# Design review: a minibinder against ClpS

Target, the ATP-dependent Clp protease adapter protein ClpS from Umboniibacter: MSDELIHFDGSTATLADKPALKKPPMYQVVMHNDDYTPMDFVVDVLMQIFFLDEAAATSVMMAVHQKGKGVAGIYPKDIAETKTMIVNQVAQEHEHPLKCDCEALPDDE

Starting binder, 79 residues: MSREEFIKEVVEALYRVVEEYMDEEDAEIYGKQVRDLEFLLKLGVYDSEEAIFKVLERILNPEFLKLFYEVLEEVRAEQ

Co-folded model of the target and the binder:
């Protein structure tokens, strides 16, 4: 009831036309190395879930193998978290210890 | 009426917003986002229309979301 008597500056700012599309906060999905997951499986995951082409997927797989981890992709929070969950679930279903996690990126990305 | 038909309508509306309302630069960026959403939606990770709308509202910026709802109504009217 009291809010009916109060003009919201936020409502006015919204009505003041914010037509530009804005980028959401971004998260990176990080894939971690292990000694057991076949390299072919890693490449397949990167291609099918992260939509990398074969050359890019192979490069990320090699980075995971050589550096201990690699970035599979960068996405808005919900997409990054869901792809992370899917990778971990698919790996577990195939009896592989492959793991991903995701983390927020700084604003300048 | 089926979940699969709803998802097809949502996916078509998402792509139509990108194709019809965005310049080449924005279409490249948001086209990849729509491809990811299409993938997740078709896998069935979201079990209800409400869950689907909620995730779209969390991911899509407000201007995209406004266009999406307008275009979704057009897509539904074509069915």
């Amino acid at each position: 009831m009291s809010d009916e008597l109060i003009h919201f500056d936020g409502s006015t700012a919204t009505l003041a036309d914010k037509p530009a599309l804005k980028k959401p906060p971004m998260y990176q999905v990080v894939m971690h190395n292990d000694d057991y997951t076949p390299m072919d499986f890693v490449v397949d995951v990167l291609m099918q879930i992260f939509f990398l082409d074969e050359a890019a997927a192979t490069s990320v797989m090699m980075a995971v193998h050589q550096k201990g981890k690699g970035v599979a992709g960068i996405y808005p929070k919900d997409i990054a978290e869901t792809k992370t969950m899917i990778v971990n679930q698919v790996a577990q279903e195939h009896e592989h210890p492959l793991k991903c996690d995701c983390e927020a990126l700084p604003d300048d990305e | 009426m089926s979940r699969e038909e709803f998802i097809k309508e949502v996916v078509e509306a998402l792509y139509r917003v990108v194709e019809e309302y965005m310049d080449e630069e924005d279409a490249e960026i948001y086209g990849k986002q729509v491809r990811d959403l299409e993938f997740l939606l078709k896998l069935g990770v979201y079990d209800s229309e409400e869950a689907i709308f909620k995730v779209l509202e969390r991911i899509l910026n407000p201007e995209f979301l406004k266009l999406f709802y307008e275009v979704l109504e057009e897509v539904r009217a074509e069915q």

The starting design met the target with its second and third helices. On helix 2, R35 lay against target F51 and F39 against target I49 and F51, while D36 contacted target Y75 and I79 and formed a salt bridge with K83. Binder L40 and the loop residue V45 met target T82, with L40 also reaching I79. On helix 3, V55, R58 and I59 gathered around target D78, and I59 extended to target P76 and I79.

All structures and mutation effects described here were computed, and none was measured.

## 1. R58H

The R58H variant was predicted to destabilize binding severely. Binder R58 had rested against target D78 and formed a salt bridge with it; with histidine, no reliable pose emerged. Histidine is shorter and mostly uncharged, so it probably could not maintain the pairing.

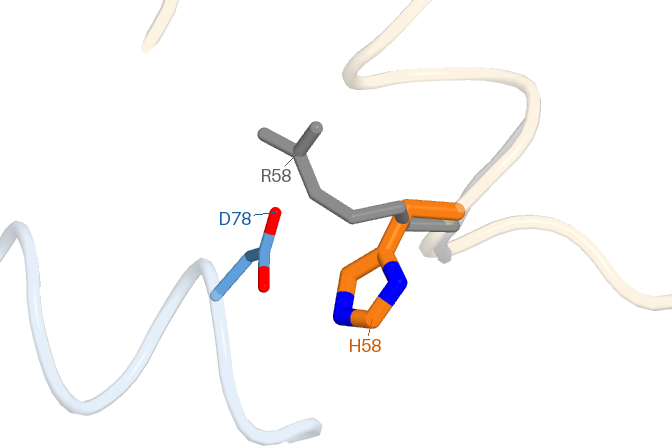
R58H near target D78, with the old side chain in gray, the new one in orange and target residues in blue. Each close-up shows one of several predicted models, with close polar atoms joined by dashes; the text follows the consensus of the predictions, so the two can differ.

## 2. V55K and N61V

With V55K and N61V together, binding was expected to fall far below the running best. V55 had packed against target D78, while loop residue N61 had no consistent contact. The variant could not be placed confidently. Lysine might seem a natural partner for D78, but this pair gave the idea no support, and neither mutation can be blamed alone.

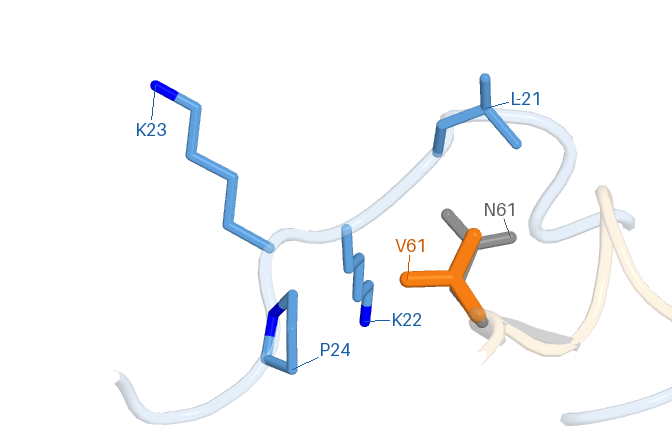
N61V beside target L21, K22, K23 and P24.

## 3. R58S

A binder carrying R58S was predicted to lose much of its affinity. Again the arginine that paired with target D78 was gone, and the pose became uncertain. Serine and histidine together suggested that polarity is insufficient here without arginine's reach and charge.

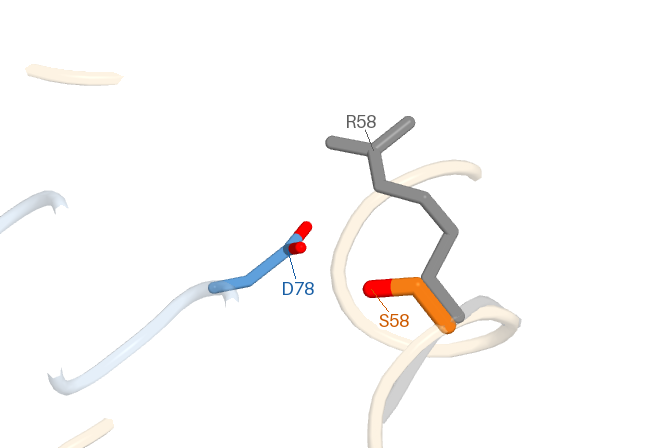
R58S near target D78.

## 4. F39Y

Predicted affinity for F39Y declined steeply from the running best. F39, on helix 2, had nestled against target I49 and F51, whereas the tyrosine variant had no dependable pose. The added hydroxyl may have been hard to accommodate against these nonpolar side chains.

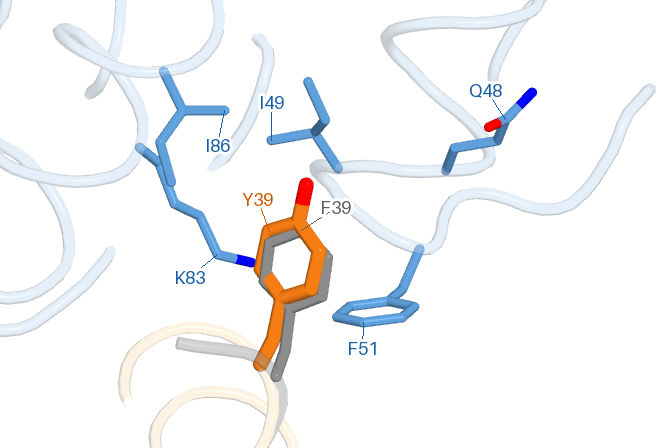
F39Y among target Q48, I49, F51, K83 and I86.

## 5. Y46E

The Y46E mutation was modelled as strongly destabilizing for binding. Y46, in the loop between helices 2 and 3, had only grazed target T82. Glutamate made no lasting contact, and the binder shifted. Losing the ring may have unsettled the loop, and a negative charge plausibly suited the neighbourhood of target D78 poorly.

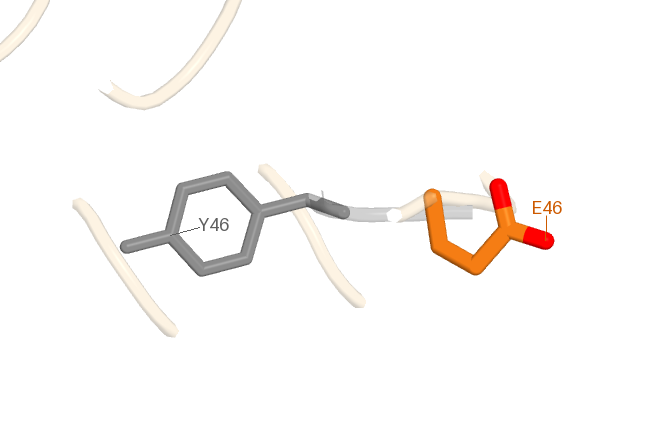
Y46E, with no target residue close enough to be drawn.

## 6. Q33G

With Q33G, binding was expected to decrease relative to the running best. The helix 2 glutamine had lightly touched target P76; glycine lost that touch, and the pose moved. Glycine offers no side chain and tends to weaken helices, either of which could have contributed.

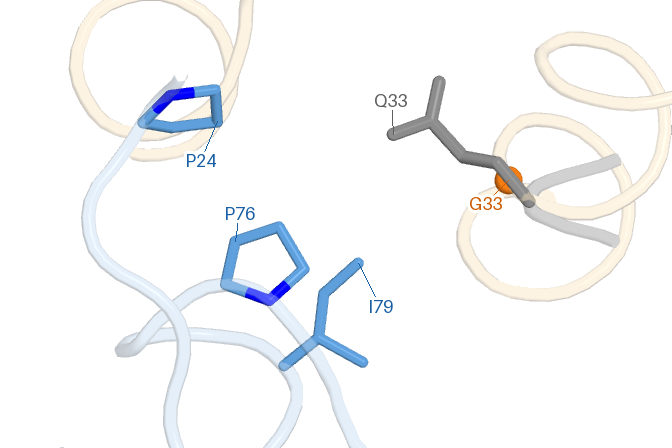
Q33G near target P24, P76 and I79.

## 7. D36F

Carrying D36F, the binder was predicted to bind far more weakly. D36 had packed against target Y75, I79 and K83 from helix 2 and made a salt bridge to the lysine. Phenylalanine left no credible pose. Despite the hydrophobic neighbours, this spot appeared to need a compact acid to answer K83.

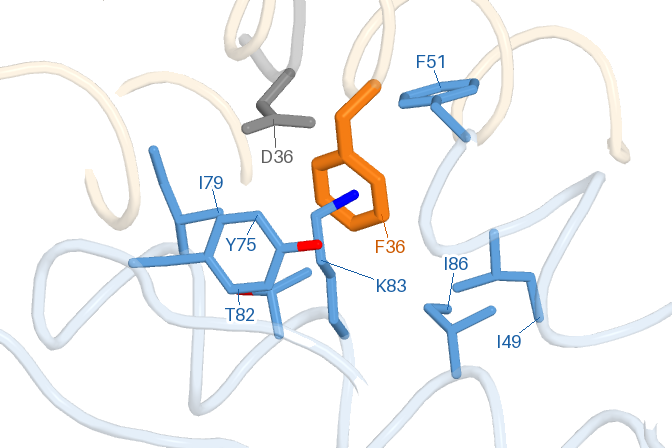
D36F surrounded by target residues including Y75, I79 and K83.

## 8. N61Y

Predicted affinity for N61Y improved on the running best. Asparagine had made no steady contact, while tyrosine brushed target K22 and the binder settled differently. The larger ring may have helped by reaching this target loop, although so light a touch explained little. N61Y was carried forward.

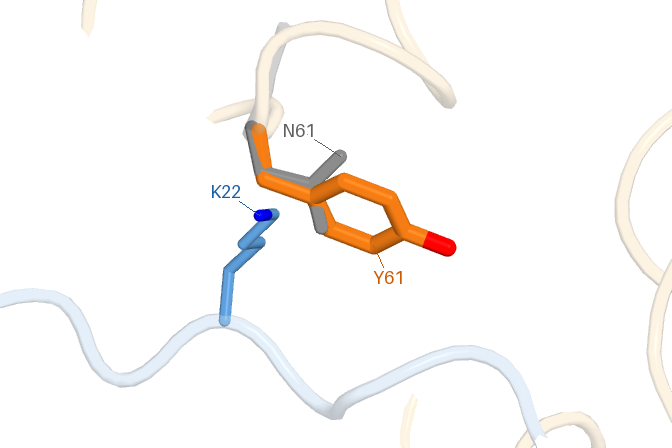
N61Y beside target K22.

## 9. Y46R

The Y46R variant was predicted to destabilize binding. Arginine exchanged tyrosine's faint contact with target T82 for a salt bridge to target D78. Binder L40 gained packing on D78 and L43 on target I86, but V45 left T82, and both R58 and I59 lost their packing on D78. The new charge pair apparently did not repay that disruption.

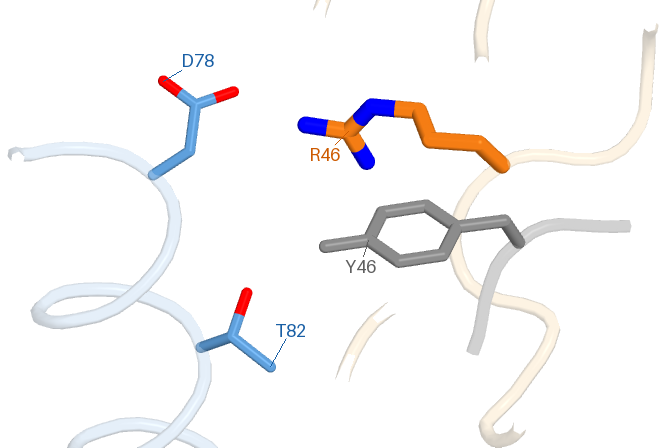
Y46R near target D78 and T82.

## 10. A13T

Once A13T was introduced, binding was expected to drop far below the running best. Neither residue at this helix 1 position held a contact with the target, yet the pose changed and binder V45 came away from target T82. Threonine is branched and less suited to helices than alanine, so the effect may have travelled through the binder's own fold.

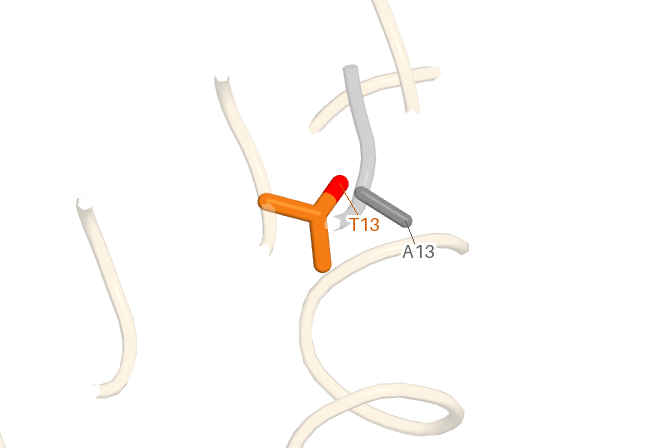
A13T, with no target residue within drawing range.

## 11. L67A

A binder with L67A was predicted to have lower affinity. Neither leucine nor alanine engaged the target from this helix 4 position, so the contacts did not explain the result. Weaker packing within the binder was one possibility.

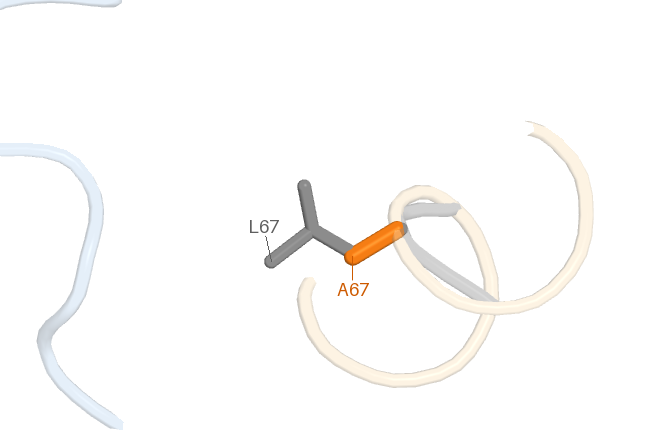
L67A, with no target residue near enough to show.

## 12. E9L and L43M

Predicted affinity for E9L with L43M rose above the running best. Position 9, on helix 1, stayed clear of the target. On helix 2, L43 had only skimmed target I86, whereas the longer, flexible methionine packed against it. As the pose adjusted, binder F39 gained target K83 and I86, and L40 gained target D78. Packing was lost between binder L37, V45 and R58 and target I79, T82 and D78, respectively.

A closer fit around I86 was a plausible cause, but neither mutation was tested alone. Both joined N61Y in the running best.

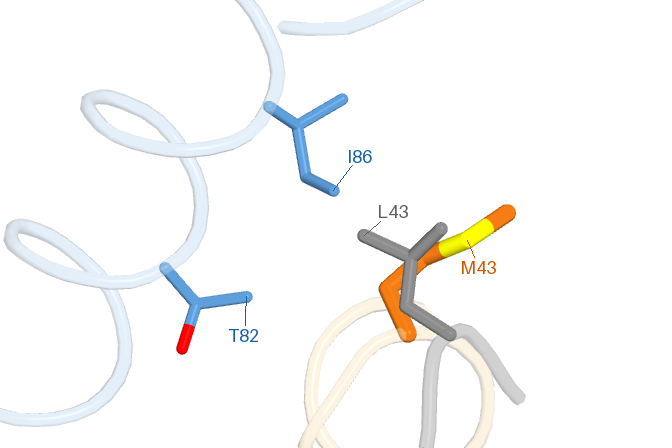
L43M near target T82 and I86.

## 13. K32Y and F39L

The combination of K32Y and F39L was modelled as highly destabilizing for binding. K32, on helix 2, had no regular contact, but F39 by then touched target I49, F51, T82, K83 and I86. The variant yielded no trustworthy pose. Leucine may have underfilled the space that phenylalanine occupied, though K32Y could also have been responsible.

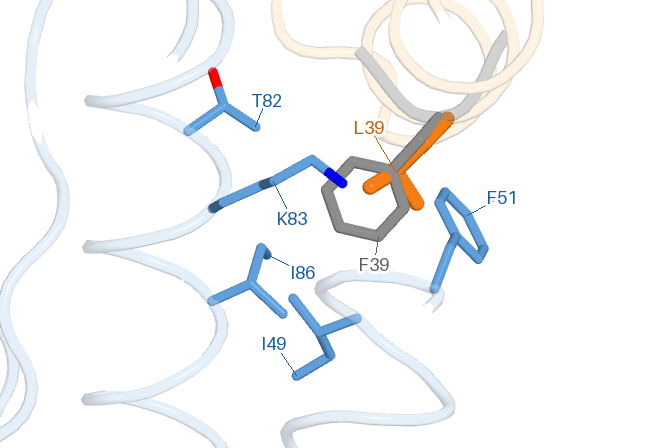
F39L among target I49, F51, T82, K83 and I86.

## 14. Q33L

With Q33L, binding was expected to increase relative to the running best. Q33 no longer held a contact in this background, and leucine just reached target I79. The pose shifted, and a salt bridge from binder D26 to target K18 disappeared. Taken with the glycine variant, this suggested that position 33 benefits from a helix-favoring side chain with some nonpolar bulk. Q33L was kept.

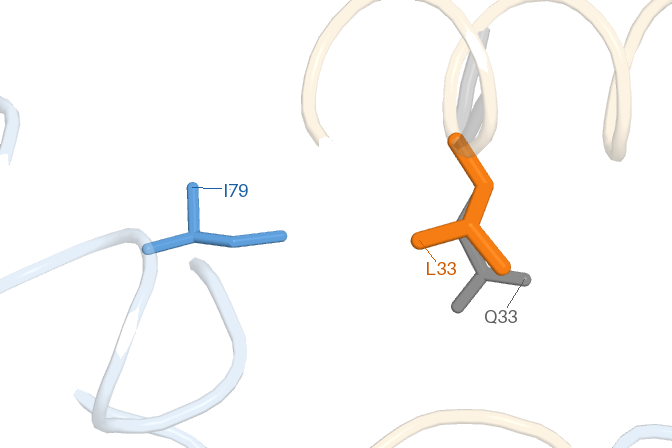
Q33L beside target I79.

## 15. Y61R

Given Y61R, the binder's affinity was predicted to fall sharply. Y61 had come to rest against target P19. In an altered pose, arginine instead hydrogen-bonded to the backbone of target A20 and K22 and packed against L21 and K22. These extra contacts did not account for the decline; an aromatic ring on proline may simply have suited this lysine-rich loop better than another positive charge.

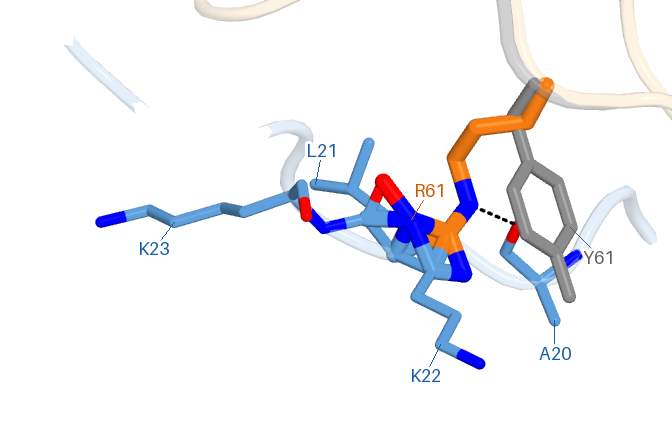
Y61R alongside target A20, L21, K22 and K23.

## 16. E63M

Predicted affinity for E63M showed a large decline from the running best. E63, on helix 4, had lain against target F8, while methionine contacted target P19. Binder Y61 lost its own packing on P19, and Y46 lost a hydrogen bond to target D78, although D26 regained its salt bridge with target K18. Methionine may have displaced a better partner for the proline.

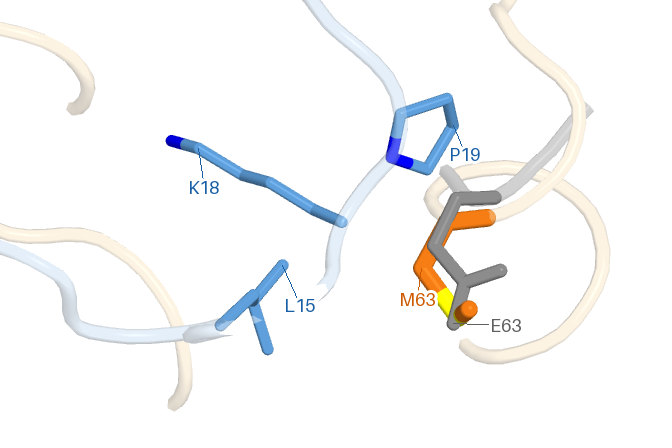
E63M near target L15, K18 and P19.

## 17. Y30L and R35F

Together, Y30L and R35F were predicted to destabilize binding greatly. Both helix 2 positions kept their partners, target L21 and F51 respectively, but the binder moved. Binder D26, L33 and R58 gained packing on target L21, P76 and D78, in that order. Meanwhile, binder F39 lost target K83 and I86, and L40 lost target D78. Poorer seating of helix 2 was a possible cause, with each mutation's share unresolved.

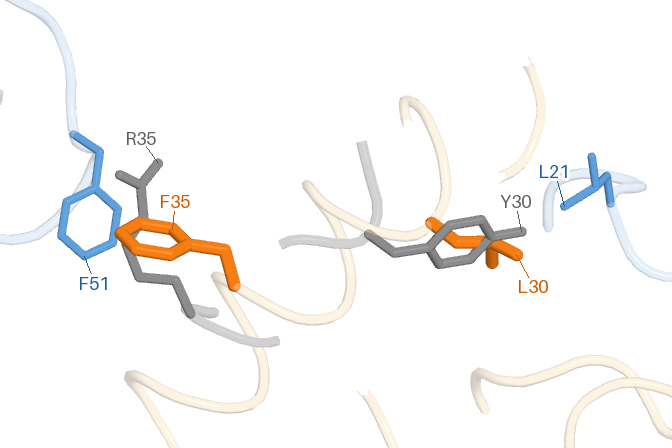
Y30L and R35F with target L21 and F51.

## What the target asks of a binder

The best design overall was variant 14, carrying E9L, Q33L, L43M and N61Y. It was predicted to bind far better than the start, with a confidently modelled interface.

Final sequence: MSREEFIKLVVEALYRVVEEYMDEEDAEIYGKLVRDLEFLLKMGVYDSEEAIFKVLERILYPEFLKLFYEVLEEVRAEQ

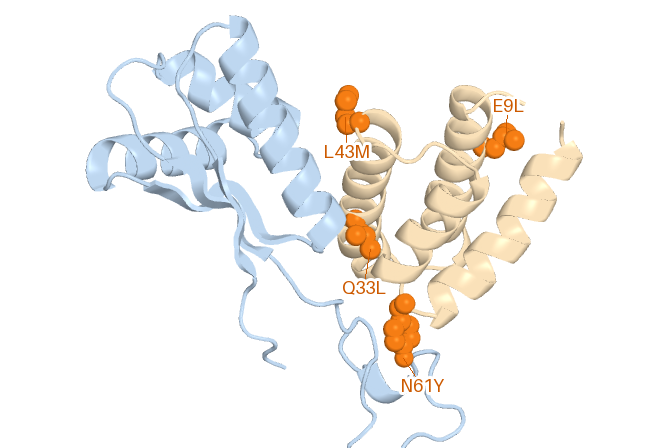
The final complex, with the target in pale blue, the binder in pale orange and side chains that differ from the start as orange spheres.

The predictions favored a nonpolar patch flanked by complementary charges. Binder F39 supplied a plain aromatic ring against target I49, F51 and I86, supported by L40 and I59 on target I79 and M43 on target I86. Target K83 called for a small acid at binder position 36. Target D78 called for a long, positive side chain at position 58, with V55 packing alongside and Y46 providing a hydrogen bond.

Around the edges, the predictions favored leucine at binder position 33 and tyrosine at 61, near target P19. They also favored retaining binder Y30, R35 and E63 against target L21, F51 and F8, though the first two were only changed together.

The computed outcomes argued against removing either salt bridge, adding a hydroxyl to F39, placing charges at 46 or 61, or putting glycine at 33. They also cautioned against treating binder A13 and L67 as freely changeable because they missed the target, and against adding a contact that displaces established ones.